Scientist: The target is the bacterial alkyl hydroperoxide reductase AhpD.

Target sequence: MSTFKVPTKDEVSEGNKAIFEKLEAGLGFVPNLYASFAHNETALGDYMALQNRKSTLKAKEREVINLVVSQVNECQYCLSAHTVLGRMNGFSDEQILEIRTGQASFDKKLDALAKFVKDATVNRSKPGRESVENLFSAGYSSANLVDIIMVIGDKIISNFIHGATQVPVDFPLAPELAEVAL

Starting minibinder: SNRERYALFDDYIRELEKAKTPDEARAVFEEYVRRLKEIAPPNEYRVYRMMFNFKLDEALQALAQ

Co-folded model of the target and the binder:
Amino acid sequence: MSTFKVPTKDEVSEGNKAIFEKLEAGLGFVPNLYASFAHNETALGDYMALQNRKSTLKAKEREVINLVVSQVNECQYCLSAHTVLGRMNGFSDEQILEIRTGQASFDKKLDALAKFVKDATVNRSKPGRESVENLFSAGYSSANLVDIIMVIGDKIISNFIHGATQVPVDFPLAPELAEVAL
Amino acid sequence: SNRERYALFDDYIRELEKAKTPDEARAVFEEYVRRLKEIAPPNEYRVYRMMFNFKLDEALQALAQ
């Protein structure tokens, strides 16, 4: 196979078809990235179970992580999708652009989170001691830290799937940053 | 442009927050979806529609409490 195709509902297992139907009912379409997991019988279901696990993080916090990781990994698909989700969760366009730079000057707790996530992601799992200390000082717990790492891992999976496959972006494209400091 | 459509979404949220009943919330939704159809490219409409539905569901859930 010389190219990667996004499977249609008629091309996937019955288990995947049921998931596609749920996504259509909930979102109104099947995002290409989710459909891309459906080349085997189990990957999509397992990924969604990971993503939908019970968490100590709020939706806004998960979107901060998603945006920062996706910017560090330069994933246009995930930046575009999580710009939509960030807006749905109450971030302004300006706030989203700032979060993508690895900071959130408008909220001290989210700022510590964004900085930790950028540090951990750029340094390939080895955040500096100061960013870990600042995360705890901002009020995050050890349970939060574990959940933060789970979201980083989740988003790296999506970033890598898109990076390798280049499936079409089916969200409004995220704008380019004026400055990207990594 | 995406800015224009996100501005419409912000206006929608503000009007949705004023709704005191589910019928009022649904009426705000219907009016703002009508406006969305006028400005959204066909290939992006479904994503913006998803955003509008999400906020309607939040509003209806809050009003049911």

All structures and binding outcomes here are predictions from a modeled interface, not measurements.

The first variant changes the binder's tyrosine 48 to glutamine and methionine 51 to tyrosine, both in helix 3. Tyr48 rests on the target's Pro172, and Met51 on its Val84 and Met88. What happens?

Colleague: It scores far below the starting design, which remains our template, the best design so far. No reliable binding mode emerges. Glutamine may give up a useful ring against proline, and tyrosine may be too bulky for methionine's space.

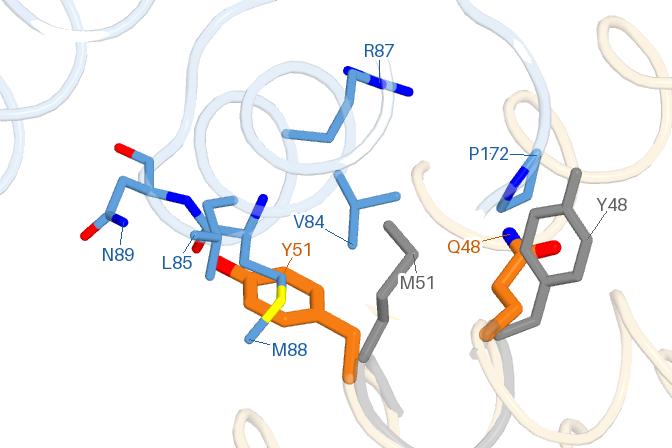
Methionine 51 to tyrosine and tyrosine 48 to glutamine, overlaid on the earlier pose, with old side chains gray, new ones orange, and target residues including Val84, Met88 and Pro172 blue. In every panel, a dashed line is a polar contact in that particular model; a bond that most other predictions lack is treated as absent in the text.

Scientist: What if tyrosine 48 to glutamine comes with arginine 46 to lysine? Arg46, on the same helix, lies against the target's Phe29.

Colleague: That is expected to reduce affinity sharply, and the binder's placement is uncertain. Suspicion falls on the repeated loss of Tyr48, though lysine also lacks arginine's flat end, which can suit an aromatic neighbor.

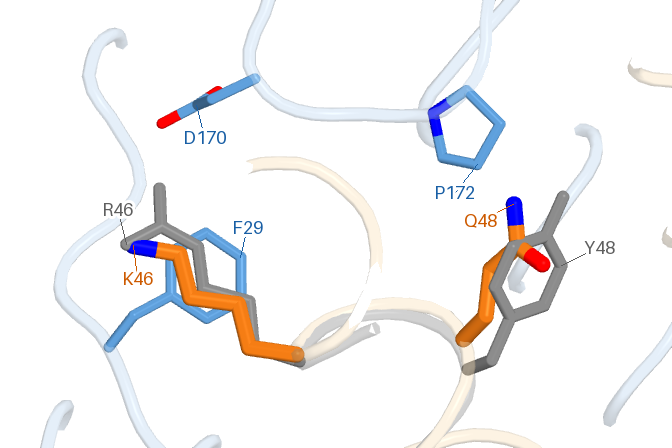
Arginine 46 to lysine and tyrosine 48 to glutamine, with target Phe29, Asp170 and Pro172.

Scientist: How about valine 33 to leucine and glutamate 44 to histidine? Val33, in helix 2, has no lasting target contact, while Glu44, in helix 3, touches the target's Pro172.

Colleague: Predicted binding is about unchanged, so the template stays. Leu33 remains off the interface and His44 still meets Pro172, suggesting that this contact needs no negative charge.

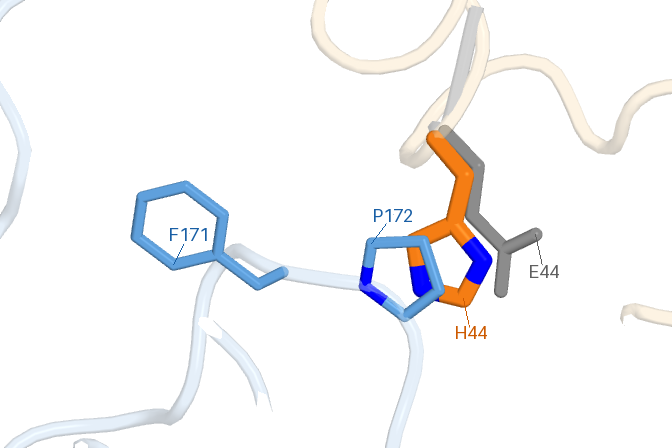
Glutamate 44 to histidine, with target Phe171 and Pro172.

Scientist: Take methionine 50 to phenylalanine and lysine 55 to arginine, both in helix 3. Met50 contacts the target's Leu27 and Met88, and Lys55 hydrogen-bonds to that Met88's backbone.

Colleague: The pair is predicted to diminish binding greatly. Phe50 keeps both neighbors, but Arg55 loses the hydrogen bond and only grazes the target's Arg87 and Met88. That loss is a plausible cause, although a rigid ring at 50 may also fit less well.

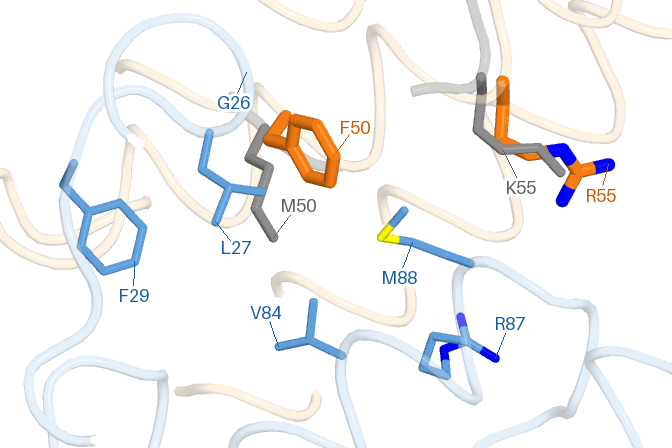
Methionine 50 to phenylalanine and lysine 55 to arginine, with target residues including Leu27, Arg87 and Met88.

Scientist: And valine 47 to alanine with lysine 55 to glutamine? Val47, also in helix 3, nestles among the target's Phe29, Val84, Phe171 and Pro172, while Lys55 makes that bond to the Met88 backbone.

Colleague: This variant scores below the template. Ala47 reaches only Phe171, and Gln55 merely brushes the target's Met88. The binder's Glu44 gains contact with Phe171, but its Tyr6 loses a backbone hydrogen bond with the target's Arg87. Alanine probably underfills the hydrophobic patch, and the lost hydrogen bonds may add to the cost.

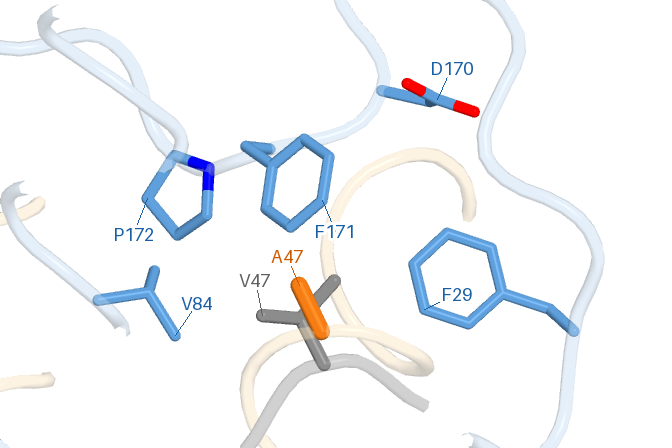
Valine 47 to alanine, with target Phe29, Val84, Asp170, Phe171 and Pro172.

Scientist: What about tyrosine 48 to leucine with lysine 55 to arginine, at the contacts with the target's Pro172 and Met88 backbone?

Colleague: Expected affinity falls steeply, with no dependable pose. Leucine may be a poor stand-in for a ring, but Arg55 also appears in an earlier low-scoring variant, so the blame cannot be assigned.

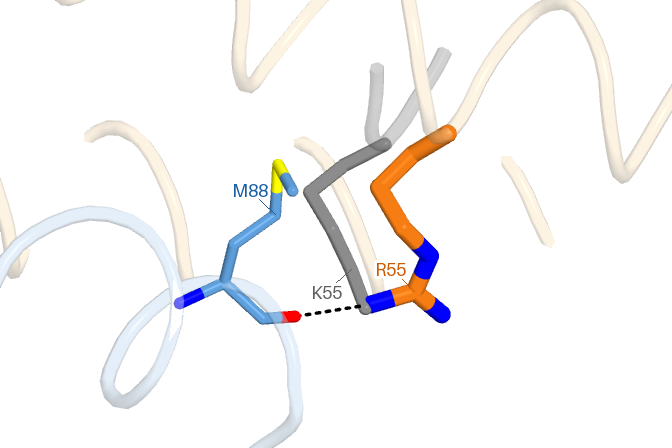
Lysine 55 to arginine, with target Met88.

Scientist: Next come tyrosine 6 to glutamate and glutamate 44 to aspartate. Tyr6, in helix 1, lies along the target's Arg87 and makes a backbone hydrogen bond with it. Glu44 meets the target's Pro172.

Colleague: They are expected to reduce affinity. Asp44 keeps its contact, but Glu6 loses Arg87 and sits near the target's Asp93, while the binder's Met50 slips off the target's Met88. Like-charge repulsion and the missing ring probably both hurt.

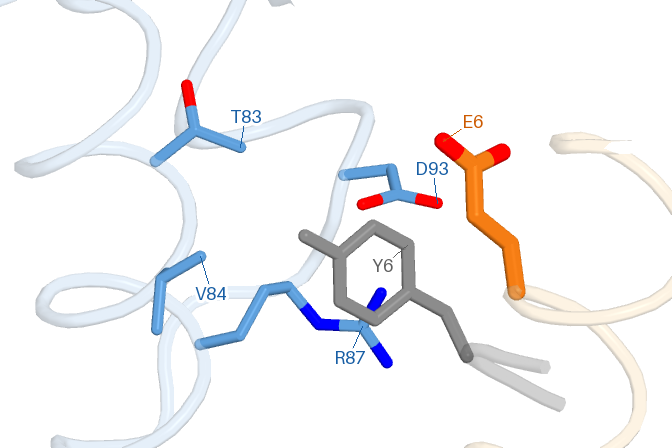
Tyrosine 6 to glutamate, with target Thr83, Val84, Arg87 and Asp93.

Scientist: What happens with tyrosine 48 to glutamate and methionine 50 to glutamine? Tyr48 touches the target's Pro172, and Met50 its Leu27 and Met88.

Colleague: The variant scores far below the template and has no reliable pose. Polar side chains probably suit those nonpolar partners poorly, since they would shed water without gaining hydrogen bonds in return. Polarity may not be the whole story at 48, however. Variants with glutamine, leucine and glutamate there all fare badly, which points to the missing ring, though each carries a second substitution.

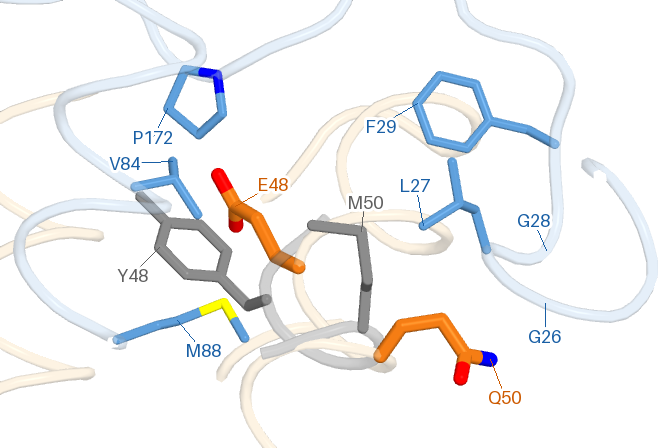
Methionine 50 to glutamine and tyrosine 48 to glutamate, with target residues including Leu27, Met88 and Pro172.

Scientist: How about tyrosine 6 to phenylalanine and glutamate 44 to tyrosine? Tyr6 lies against the target's Arg87, and Glu44 against its Pro172.

Colleague: This variant is predicted to boost binding and becomes the template, so both substitutions carry forward. Phe6 preserves both the packing and the backbone hydrogen bond with Arg87, so the hydroxyl seems dispensable. Tyr44 covers the target's Phe171 as well as Pro172. That broader nonpolar contact may explain the gain, though either substitution could contribute.

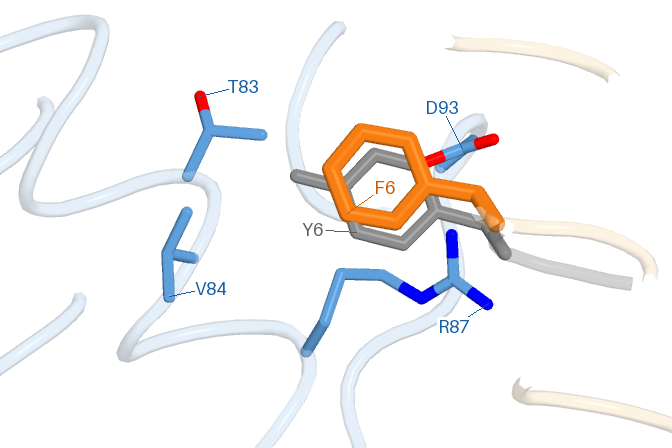
Tyrosine 6 to phenylalanine, with target Thr83, Val84, Arg87 and Asp93.

Scientist: From that template, consider phenylalanine 9 to glutamate and tyrosine 44 to tryptophan. Phe9, in helix 1, leans on the target's Arg87, and Tyr44 on its Phe171 and Pro172.

Colleague: Predicted binding drops heavily, leaving the complex uncertain. A charge may not replace Phe9's ring, even beside arginine, or tryptophan may be too large.

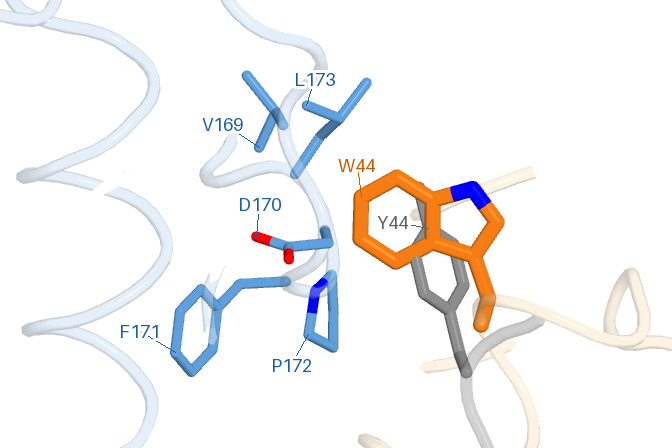
Tyrosine 44 to tryptophan, with the target loop from Val169 to Leu173.

Scientist: What of phenylalanine 6 to leucine, beside the target's Arg87, and valine 47 to threonine, in the hydrophobic patch?

Colleague: The variant scores far below the template, without a trustworthy placement. Threonine resembles valine in shape, but burying its hydroxyl is probably costly. Leucine also gives up a flat face against arginine.

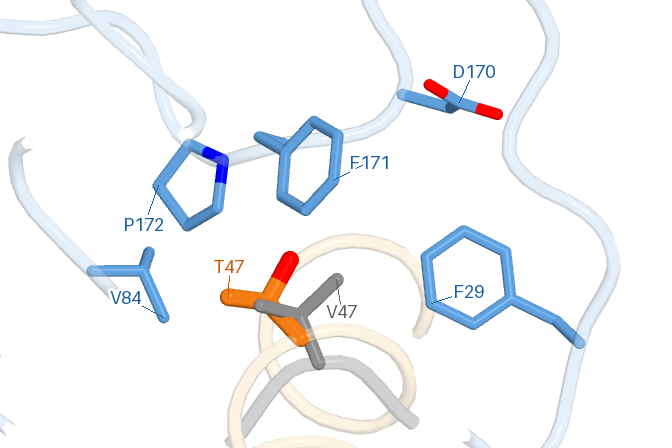
Valine 47 to threonine, with target residues including Phe29, Val84, Phe171 and Pro172.

Scientist: And isoleucine 13 to valine in helix 1, with lysine 20 to arginine in a loop? Neither touches the target consistently.

Colleague: It scores about level with the template and is not kept. Both new residues stay off the interface, which probably explains the indifference.

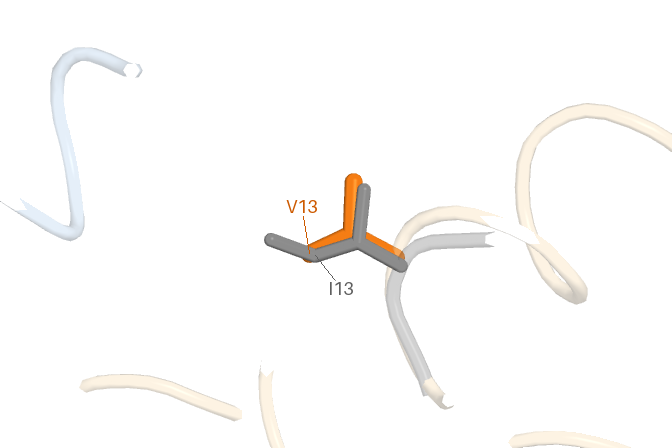
Isoleucine 13 to valine, with no target residue near enough to draw.

Scientist: Suppose we change asparagine 2 to alanine in helix 1 and phenylalanine 54 to methionine in helix 3. In this template Asn2 touches the target's Pro172, and Phe54 its Met88.

Colleague: That is predicted to diminish binding severely, and no clear pose remains. Methionine may cover Met88 less well than a ring, or Asn2's contact may matter.

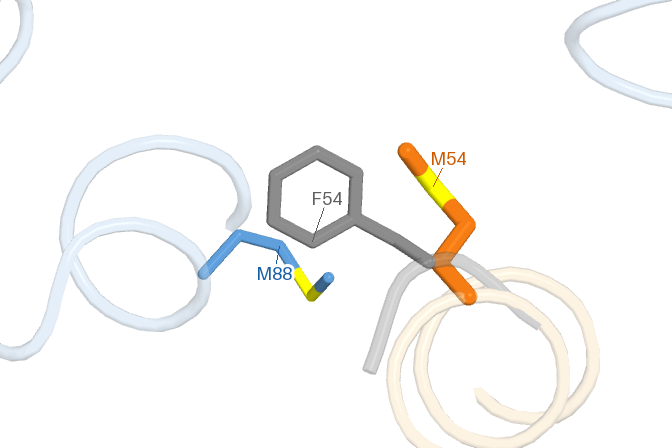
Phenylalanine 54 to methionine, with target Met88.

Scientist: How do aspartate 10 to arginine and arginine 46 to threonine fare? Asp10, in helix 1, forms a salt bridge with the target's Arg87, and Arg46 meets its Phe29.

Colleague: They score far below the template, with the binding mode unresolved. Arg10 would likely repel Arg87, and threonine may be too short to reach Phe29.

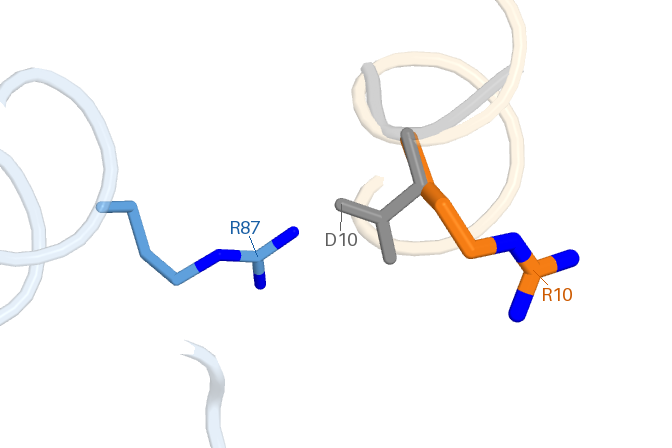
Aspartate 10 to arginine, overlaid on the earlier pose, with target Arg87.

Scientist: Then phenylalanine 6 to tyrosine and phenylalanine 54 to leucine? These rings contact the target's Arg87 and Met88, respectively.

Colleague: The pair is expected to reduce affinity. Tyr6 keeps the Arg87 interactions and adds the target's Thr83. Leu54 still touches Met88, which gains packing from the binder's Phe9 and Lys55 but loses contact with the binder's Met50. These mixed changes do not clearly explain the decline.

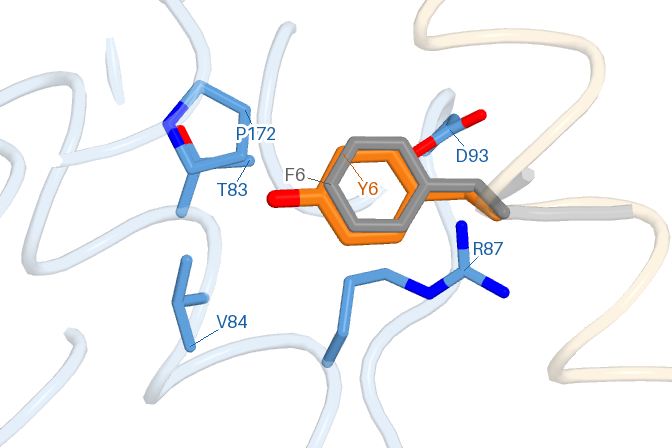
Phenylalanine 6 to tyrosine, with target residues including Thr83 and Arg87.

Scientist: What about aspartate 10 to asparagine and methionine 50 to leucine? Asp10 pairs with the target's Arg87, and Met50 spans its Leu27 and Met88.

Colleague: Expected affinity is much lower, and the pose is unreliable. Neutral asparagine cannot form the salt bridge, and branched leucine may lack methionine's reach.

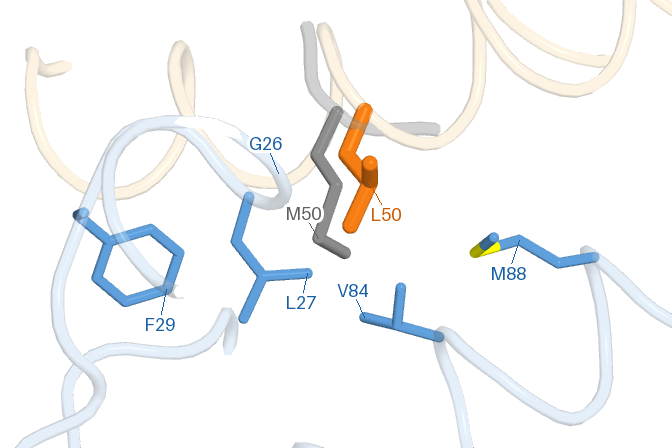
Methionine 50 to leucine, with target residues including Leu27 and Met88.

Scientist: And glutamate 4 to arginine in helix 1, with asparagine 43 to lysine in helix 3? Neither old residue stays in touch with the target.

Colleague: They are expected to enhance affinity, and both are kept. Arg4 stays off the target, while Lys43 just grazes its Val169. The binder's Asn2 trades the target's Pro172 for a hydrogen bond to its Leu173 backbone, and Phe6 and Tyr44 add the target's Thr83 and Asp170, respectively. The added positive charge may shift the binder favorably, but the new side chains' own contacts explain little.

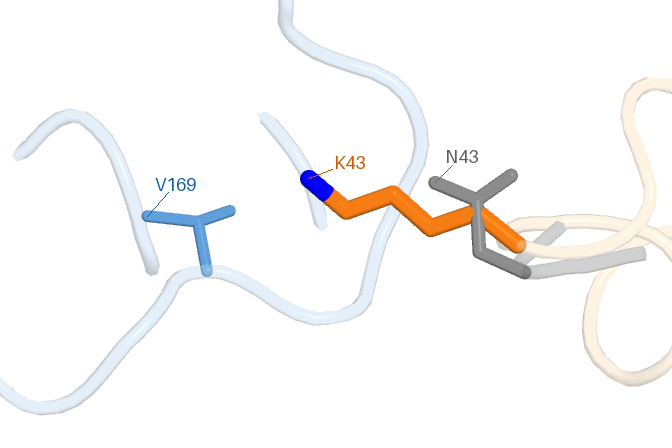
Asparagine 43 to lysine, with target Val169.

Scientist: Which design is best overall?

Colleague: That one, carrying Arg4, Phe6, Lys43 and Tyr44. It scores far above the start, with a confidently predicted interface.

Final sequence: SNRRRFALFDDYIRELEKAKTPDEARAVFEEYVRRLKEIAPPKYYRVYRMMFNFKLDEALQALAQ

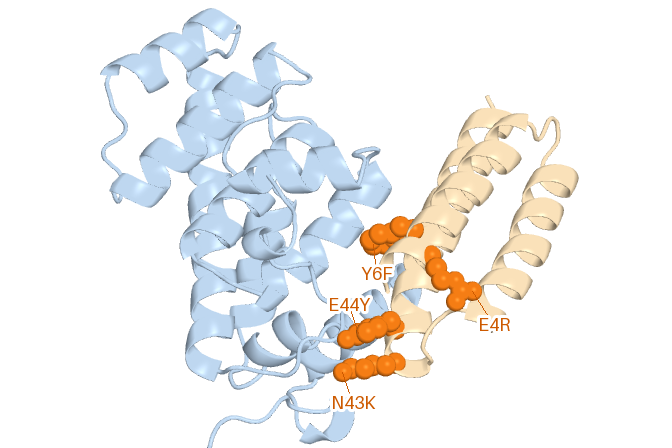
The final complex, with the target pale blue, the binder pale orange and side chains that differ from the start as orange spheres.

Scientist: What does this target want from a binder?

Colleague: Paired substitutions leave individual credit uncertain, but the predictions favor a largely nonpolar face on helix 3. Val47 fills the target's hydrophobic patch, rings at 44 and 48 meet its Pro172, and Arg46 lies on its Phe29. Met50, Met51 and Phe54 surround the target's Met88, while Lys55 bonds to its backbone. On helix 1, the predictions favor rings at 6 and 9 and a negative charge at 10 around the target's Arg87. Positive charge at the peripheral positions 4 and 43 may help. The predictions disfavor variants with smaller or polar residues in the hydrophobic center, like charges near the target's Arg87 or Asp93, and even conservative replacement of the binder's Met50 or Lys55.